Alanine, leucine and proline side chains offer no hydrogen bonds, so a binder facing a helical surface rich in them has to match it largely by shape while accommodating the charged residues nearby. That was the problem posed by this site on bacterial 2-(R)-hydroxypropyl-CoM dehydrogenase, and the binder was a nanobody (VHH).

Target sequence: MLESQGRVAMVSGASRGIGRAVVERLLESGFTVSAGMRSPDALPEHPRLSRHRYDAEDLASAEGWVAGTLARHGRLDGLVNAAGINPMAGLHDADETALDALWRVNVKGPARLIRLAWPHLVAAGHGRVVNLSSLSGKRVKNANLGYAMSKFAVVALTHEVRREGWEQGIRATAVCPSFVNTDMTGHVTSWPREKMTQPADLARLIETCLLLPDEAVVAELLVNCRLEDLF

Starting nanobody: QWQLVESGGGLVQAGGSLRLSCTASGFTFSDSFLGWYRQTAGNEREWVAFIYLSGFAFVADSVKGRFTISRDNAKNTVYLQMNSLKPEDTAVYYCAAFDYKENRRFHWGQGTPVTVSS

Every structure and binding outcome here was predicted from a modeled interface, not measured. Numbering runs sequentially along each chain and follows no antibody scheme. Each round tested an edit against the baseline, the best design up to that point.

Round 1 made the edit F56V in CDR2, where the phenylalanine lay against the target's Glu63 and Ala67. The variant ranked lower, and the starting design remained the baseline. Its placement on the target was too uncertain to assign contacts, though a short, branched valine plausibly could not cover the helix as the ring had.

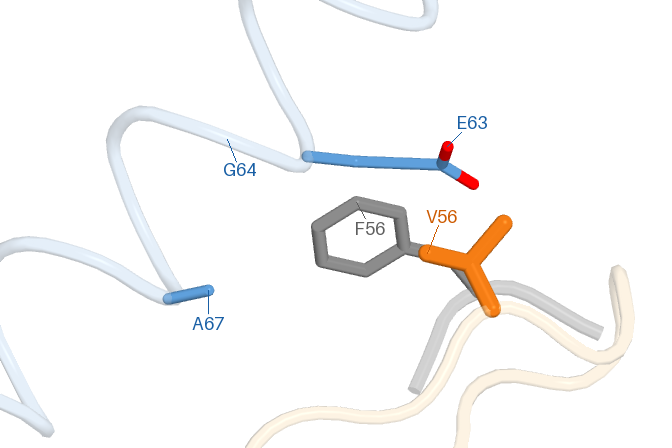
F56V beside target Glu63, Gly64 and Ala67, with the old side chain in gray, the new one in orange and target residues in blue. The close-ups each come from a single predicted structure, whose polar contacts are dashed; the text counts only contacts that most of the models share.

In round 2, F33L replaced a CDR1 ring that touched the target's Pro119 and His120. The edit was predicted to improve binding and was carried forward. Leu33 touched only Pro119, and its neighbors shifted: binder Phe56 reached target Gly64, Phe58 traded target Ala71 for Leu70, Phe50 left target Ala67, and Arg104 lost its backbone hydrogen bond to target Gln168. The smaller side chain may have let a crowded aromatic face settle more comfortably.

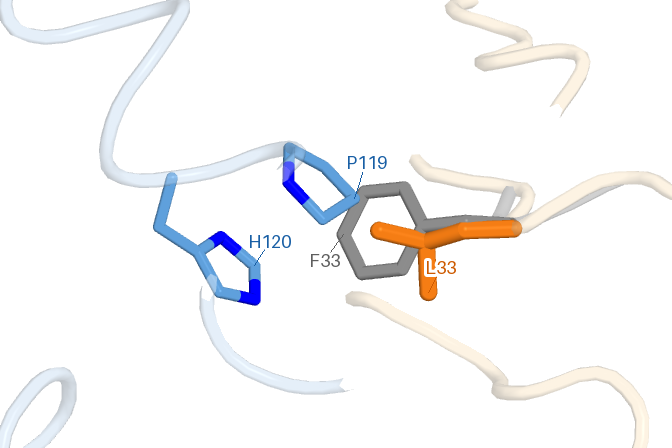
F33L with target Pro119 and His120.

Round 3 tested N103T at a CDR3 position with no persistent contact with the target. This design ranked higher and became the baseline. Thr103 made no lasting contact either, but the adjacent Arg104 regained its backbone hydrogen bond to target Gln168. The effect was probably indirect, with the β-branched threonine favoring a loop shape that presented its neighbor well.

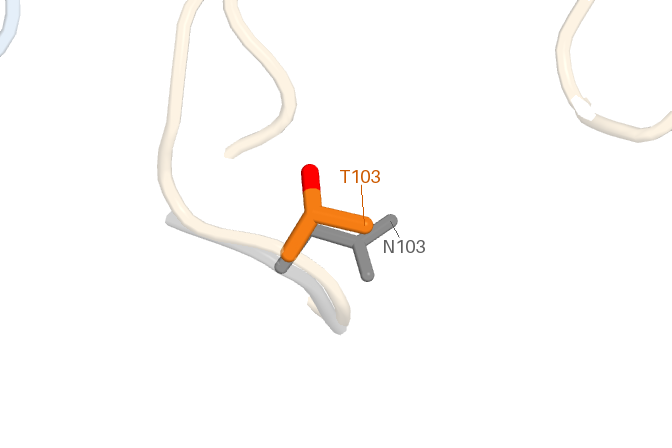
N103T, with no target residue near enough to be drawn.

Round 4, F50G, removed a CDR2 side chain that rested on the target's Leu70 and His120. Predicted binding improved, and the edit joined F33L and N103T in the baseline. Gly50 had no stable contact of its own, but binder Asp61 gained a backbone-to-backbone hydrogen bond with target Ala71, and binder Phe106 took over from Phe98 against target Val122. Losing the ring may have allowed the framework to approach the helix more closely.

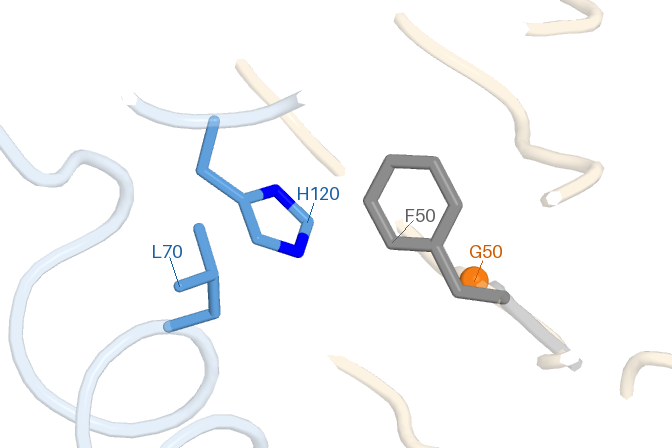
F50G with target Leu70 and His120.

Round 5 brought Y100T to CDR3, where the tyrosine lay against the target's Arg115 and Pro119 and hydrogen-bonded to the Arg115 backbone. The variant ranked far lower and was set aside. Thr100 held no consistent contact, and the losses extended to CDR2: Tyr52 gave up its hydrogen bond to the backbone of target Leu116, while Ser54 and Phe56 both lost target Glu63. Threonine was probably too short to span the gap.

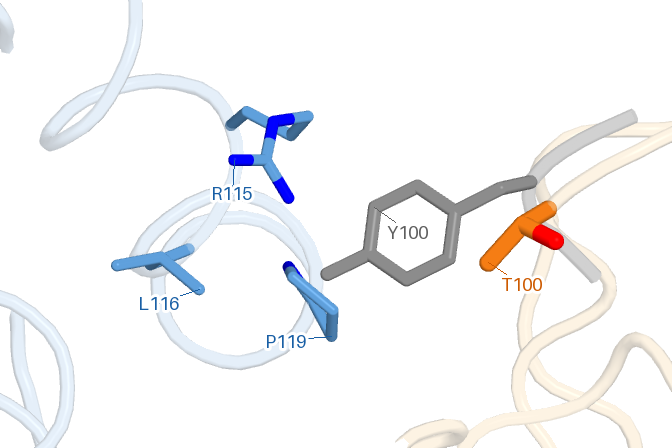
Y100T with target Arg115, Leu116 and Pro119.

In round 6, Y100K put a long, flexible side chain in place of the same ring on target Arg115 and Pro119. It was predicted to impair binding severely, so Tyr100 stayed. The lysine never settled on the target, and binder Tyr52 again lost its bond to Leu116. Length alone apparently could not replace a flat ring, and a positive charge near Arg115 may have added to the cost.

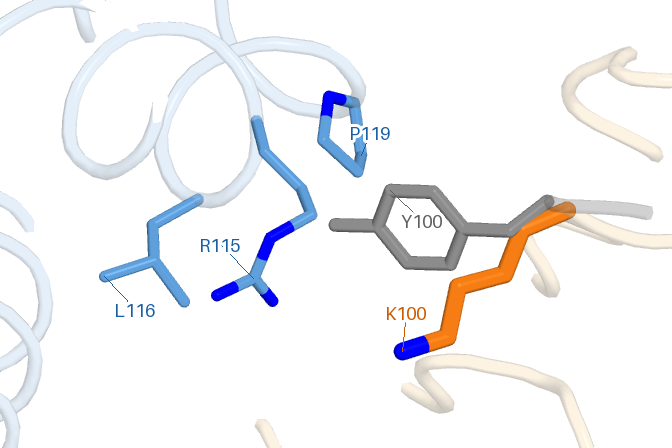
Y100K with target Arg115, Leu116 and Pro119.

Round 7 tried Y100L, exchanging the tyrosine on target Arg115 and Pro119 for an aliphatic residue. This too ranked much lower than the baseline. Leu100 only grazed Pro119, and although binder Phe98 picked up target Val122, the CDR2 hydrogen bonds to target Leu116 and Glu63 disappeared. Hydrophobicity seemed insufficient without the reach and shape of tyrosine.

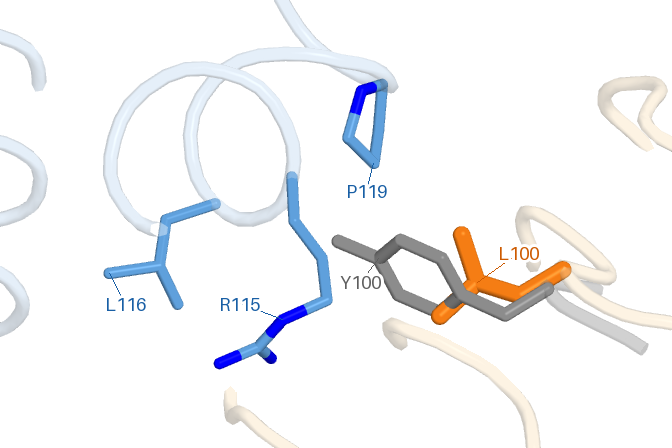
Y100L with target Arg115, Leu116 and Pro119.

Round 8 applied F58L to a CDR2 ring that by then contacted the target's Ala67, Leu70 and His120. Predicted binding was sharply impaired, and the edit was dropped. Leu58 retained only Ala67, binder Tyr52 came away from target Leu116, and binder Ser54 lost its hydrogen bond to Glu63. The phenylalanine likely bridged the two target helices and steadied the rest of CDR2.

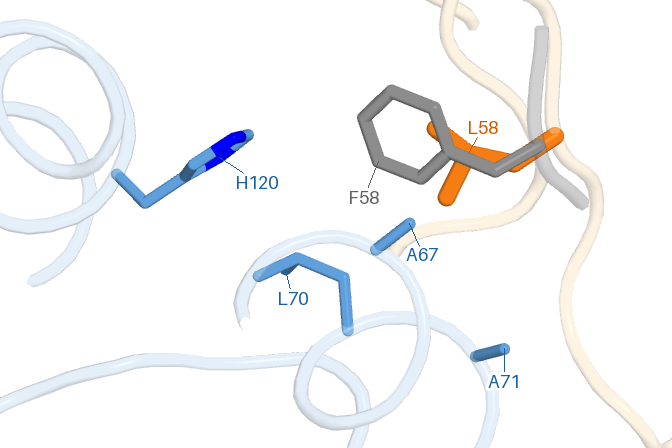
F58L with target Ala67, Leu70, Ala71 and His120.

In round 9, V59Y enlarged a CDR2 residue that just brushed the target's Ala71. The design ranked far lower, leaving valine in place. Tyr59 had the same marginal contact with Ala71, so the contacts did not explain the result.

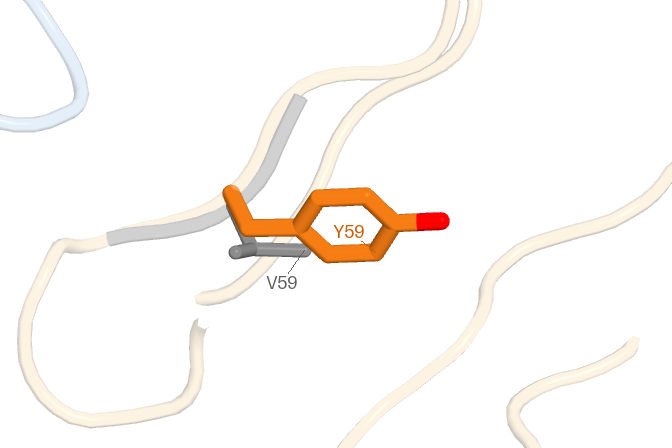
V59Y, with no target residue close enough to be shown.

Round 10 made R104K in CDR3, where the arginine formed a salt bridge with the target's Glu164 and a backbone hydrogen bond to its Gln168. The ranking was essentially unchanged, and the baseline kept arginine. Lys104 reproduced both interactions, suggesting that either long, positively charged side chain could serve here.

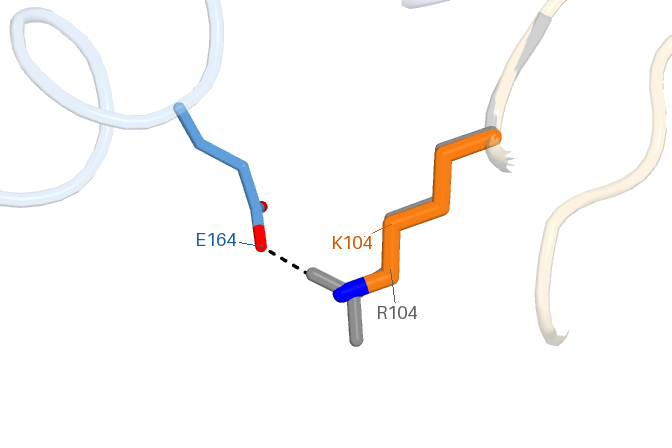
R104K with target Glu164.

The edit in round 11 was F106W, at a CDR3 ring lying across the target's Pro119, Val122 and Ala123. Predicted binding stayed about level, and the edit was not adopted. Trp106 kept those contacts and added a hydrogen bond to the Pro119 backbone, while binder Phe98 reached Val122. The extra interactions may have been offset by the cost of fitting a larger ring and taking its NH out of water.

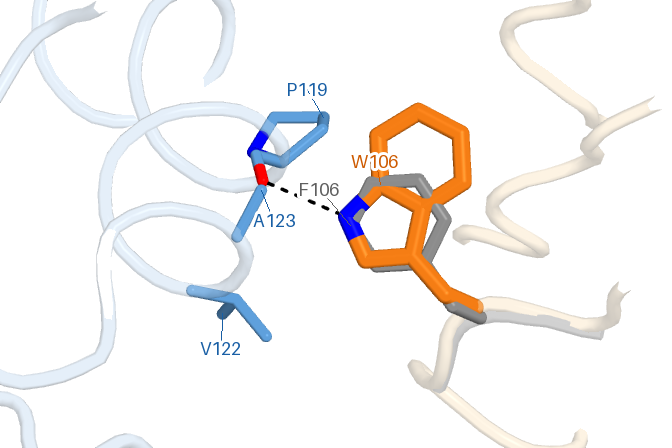
F106W with target Pro119, Val122 and Ala123.

Round 12, F98Y, added a hydroxyl to the CDR3 ring that sat against the target's Trp118 and Pro119. The variant ranked alongside the baseline, which remained as it was. Tyr98 preserved the packing and hydrogen-bonded to Trp118. The ring probably did most of the work, with the new bond merely replacing one to water.

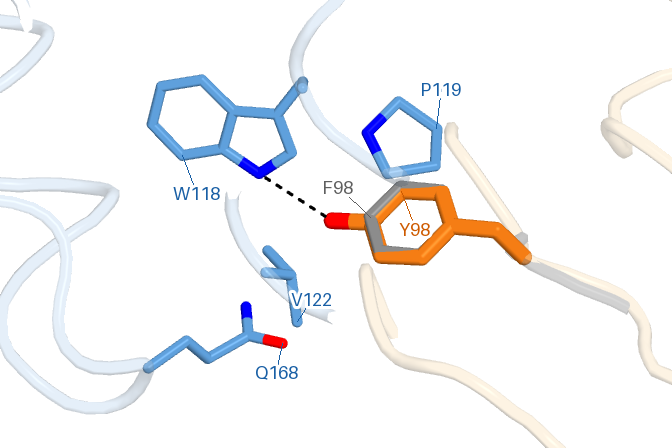
F98Y with target Trp118, Pro119, Val122 and Gln168.

Round 13 introduced Y52Q in CDR2, where the tyrosine leaned on the target's Leu116 and hydrogen-bonded to both that residue's backbone and target His120. Little change in binding was predicted, and tyrosine was retained. Gln52 made only glancing contact with Leu116. The lost contacts did not account for an even ranking, and they may have been worth less than they appeared.

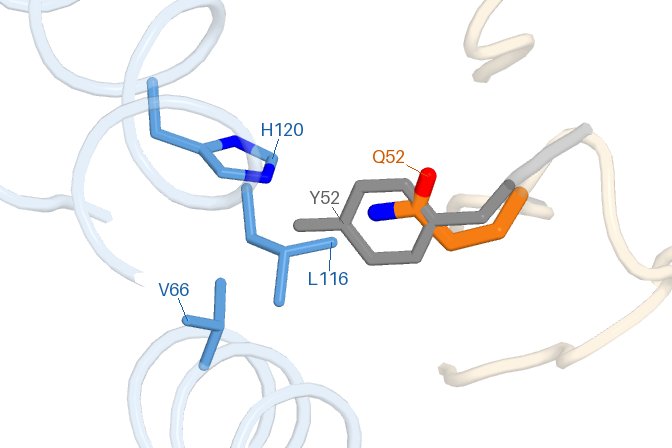
Y52Q with target Val66, Leu116 and His120.

In round 14, F98T swapped the ring on target Trp118 and Pro119 for a small polar side chain. The design ranked much lower and was not kept. No reliable bound arrangement emerged, so its contacts could not be read. Since tyrosine had been tolerated here, loss of the aromatic surface was the likely cause.

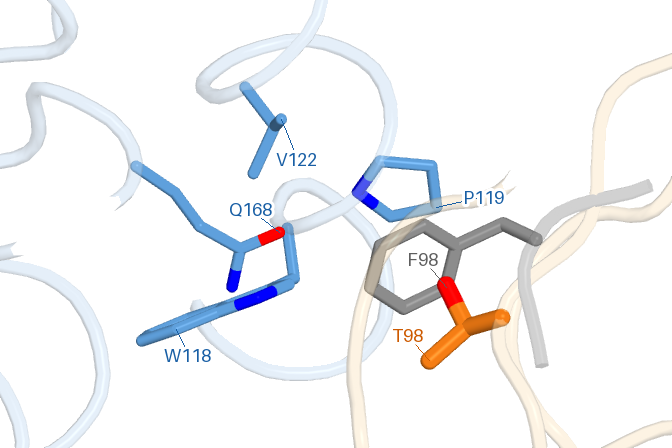
F98T with target Trp118, Pro119, Val122 and Gln168.

Round 15 tested Y100N, placing an amide where the tyrosine covered target Arg115 and Pro119 and bonded to the Arg115 backbone. The edit was predicted to impair binding greatly and was discarded. Asn100 found no regular partner, and binder Tyr52 lost its bond to target Leu116, although Phe98 gained target Val122. A hydrogen-bonding group was apparently of little use on so short a side chain.

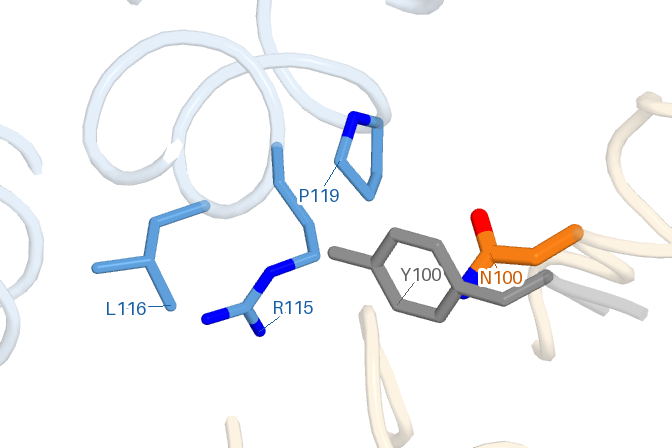
Y100N with target Arg115, Leu116 and Pro119.

In round 16, Y100F removed only the hydroxyl from the tyrosine that met target Arg115 and Pro119. The variant ranked lower, though by less than the other replacements at this position, and the baseline stood. Phe100 held on to Pro119 but lost both the packing and the hydrogen bond with Arg115, while binder Phe98 gained target Val122. This suggested that the ring supplied part of the tyrosine's value and the hydroxyl secured it against Arg115.

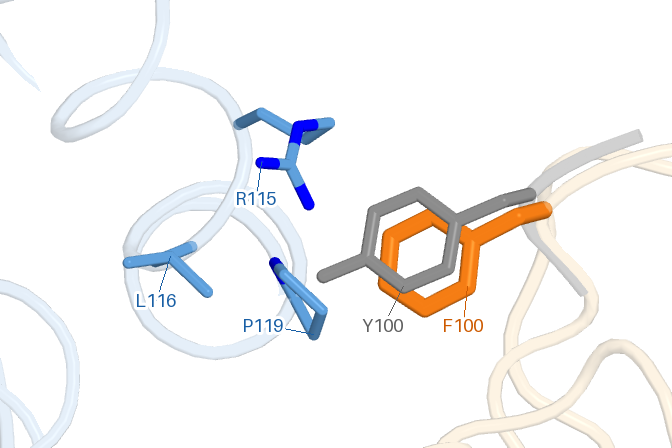
Y100F with target Arg115, Leu116 and Pro119.

The best design overall was the baseline set in round 4, carrying F33L, N103T and F50G. It ranked far higher than the starting nanobody, and its interface was modeled with confidence.

Final nanobody: QWQLVESGGGLVQAGGSLRLSCTASGFTFSDSLLGWYRQTAGNEREWVAGIYLSGFAFVADSVKGRFTISRDNAKNTVYLQMNSLKPEDTAVYYCAAFDYKETRRFHWGQGTPVTVSS

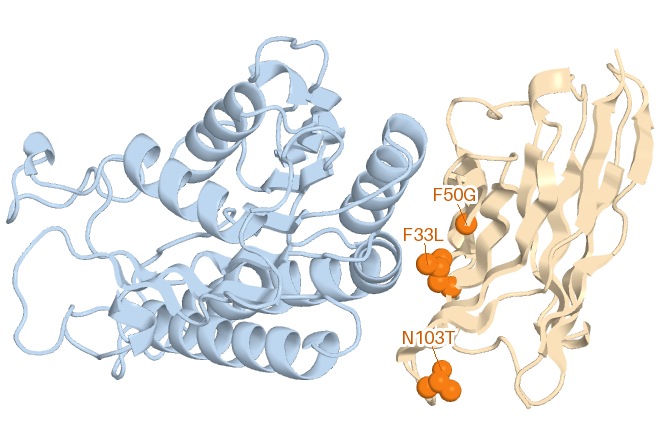
The whole final complex, with the target in pale blue, the binder in pale orange and the side chains that differ from the start as orange spheres.

Against this target, the predictions favored aromatic rings spread over two helices. In the binder's CDR3, position 100 needed tyrosine, with its ring on target Pro119 and its hydrogen bond to the Arg115 backbone. Position 98 accepted phenylalanine or tyrosine, position 106 phenylalanine or tryptophan, and position 104 arginine or lysine opposite target Glu164. In CDR2, phenylalanine at 56 and 58, both on target Ala67, was preferred to the aliphatic residues tried. Between these anchors the predictions favored less bulk, with leucine at 33 and glycine at 50, and away from direct contact they favored threonine at 103.

The edits to avoid were those that removed a ring at binder positions 56, 58, 98 or 100, took the hydroxyl from Tyr100, or put tyrosine at 59. Hydrogen bonds alone were a poor guide, since adding them at 98 or 106, or giving them up at 52, left predicted binding about the same.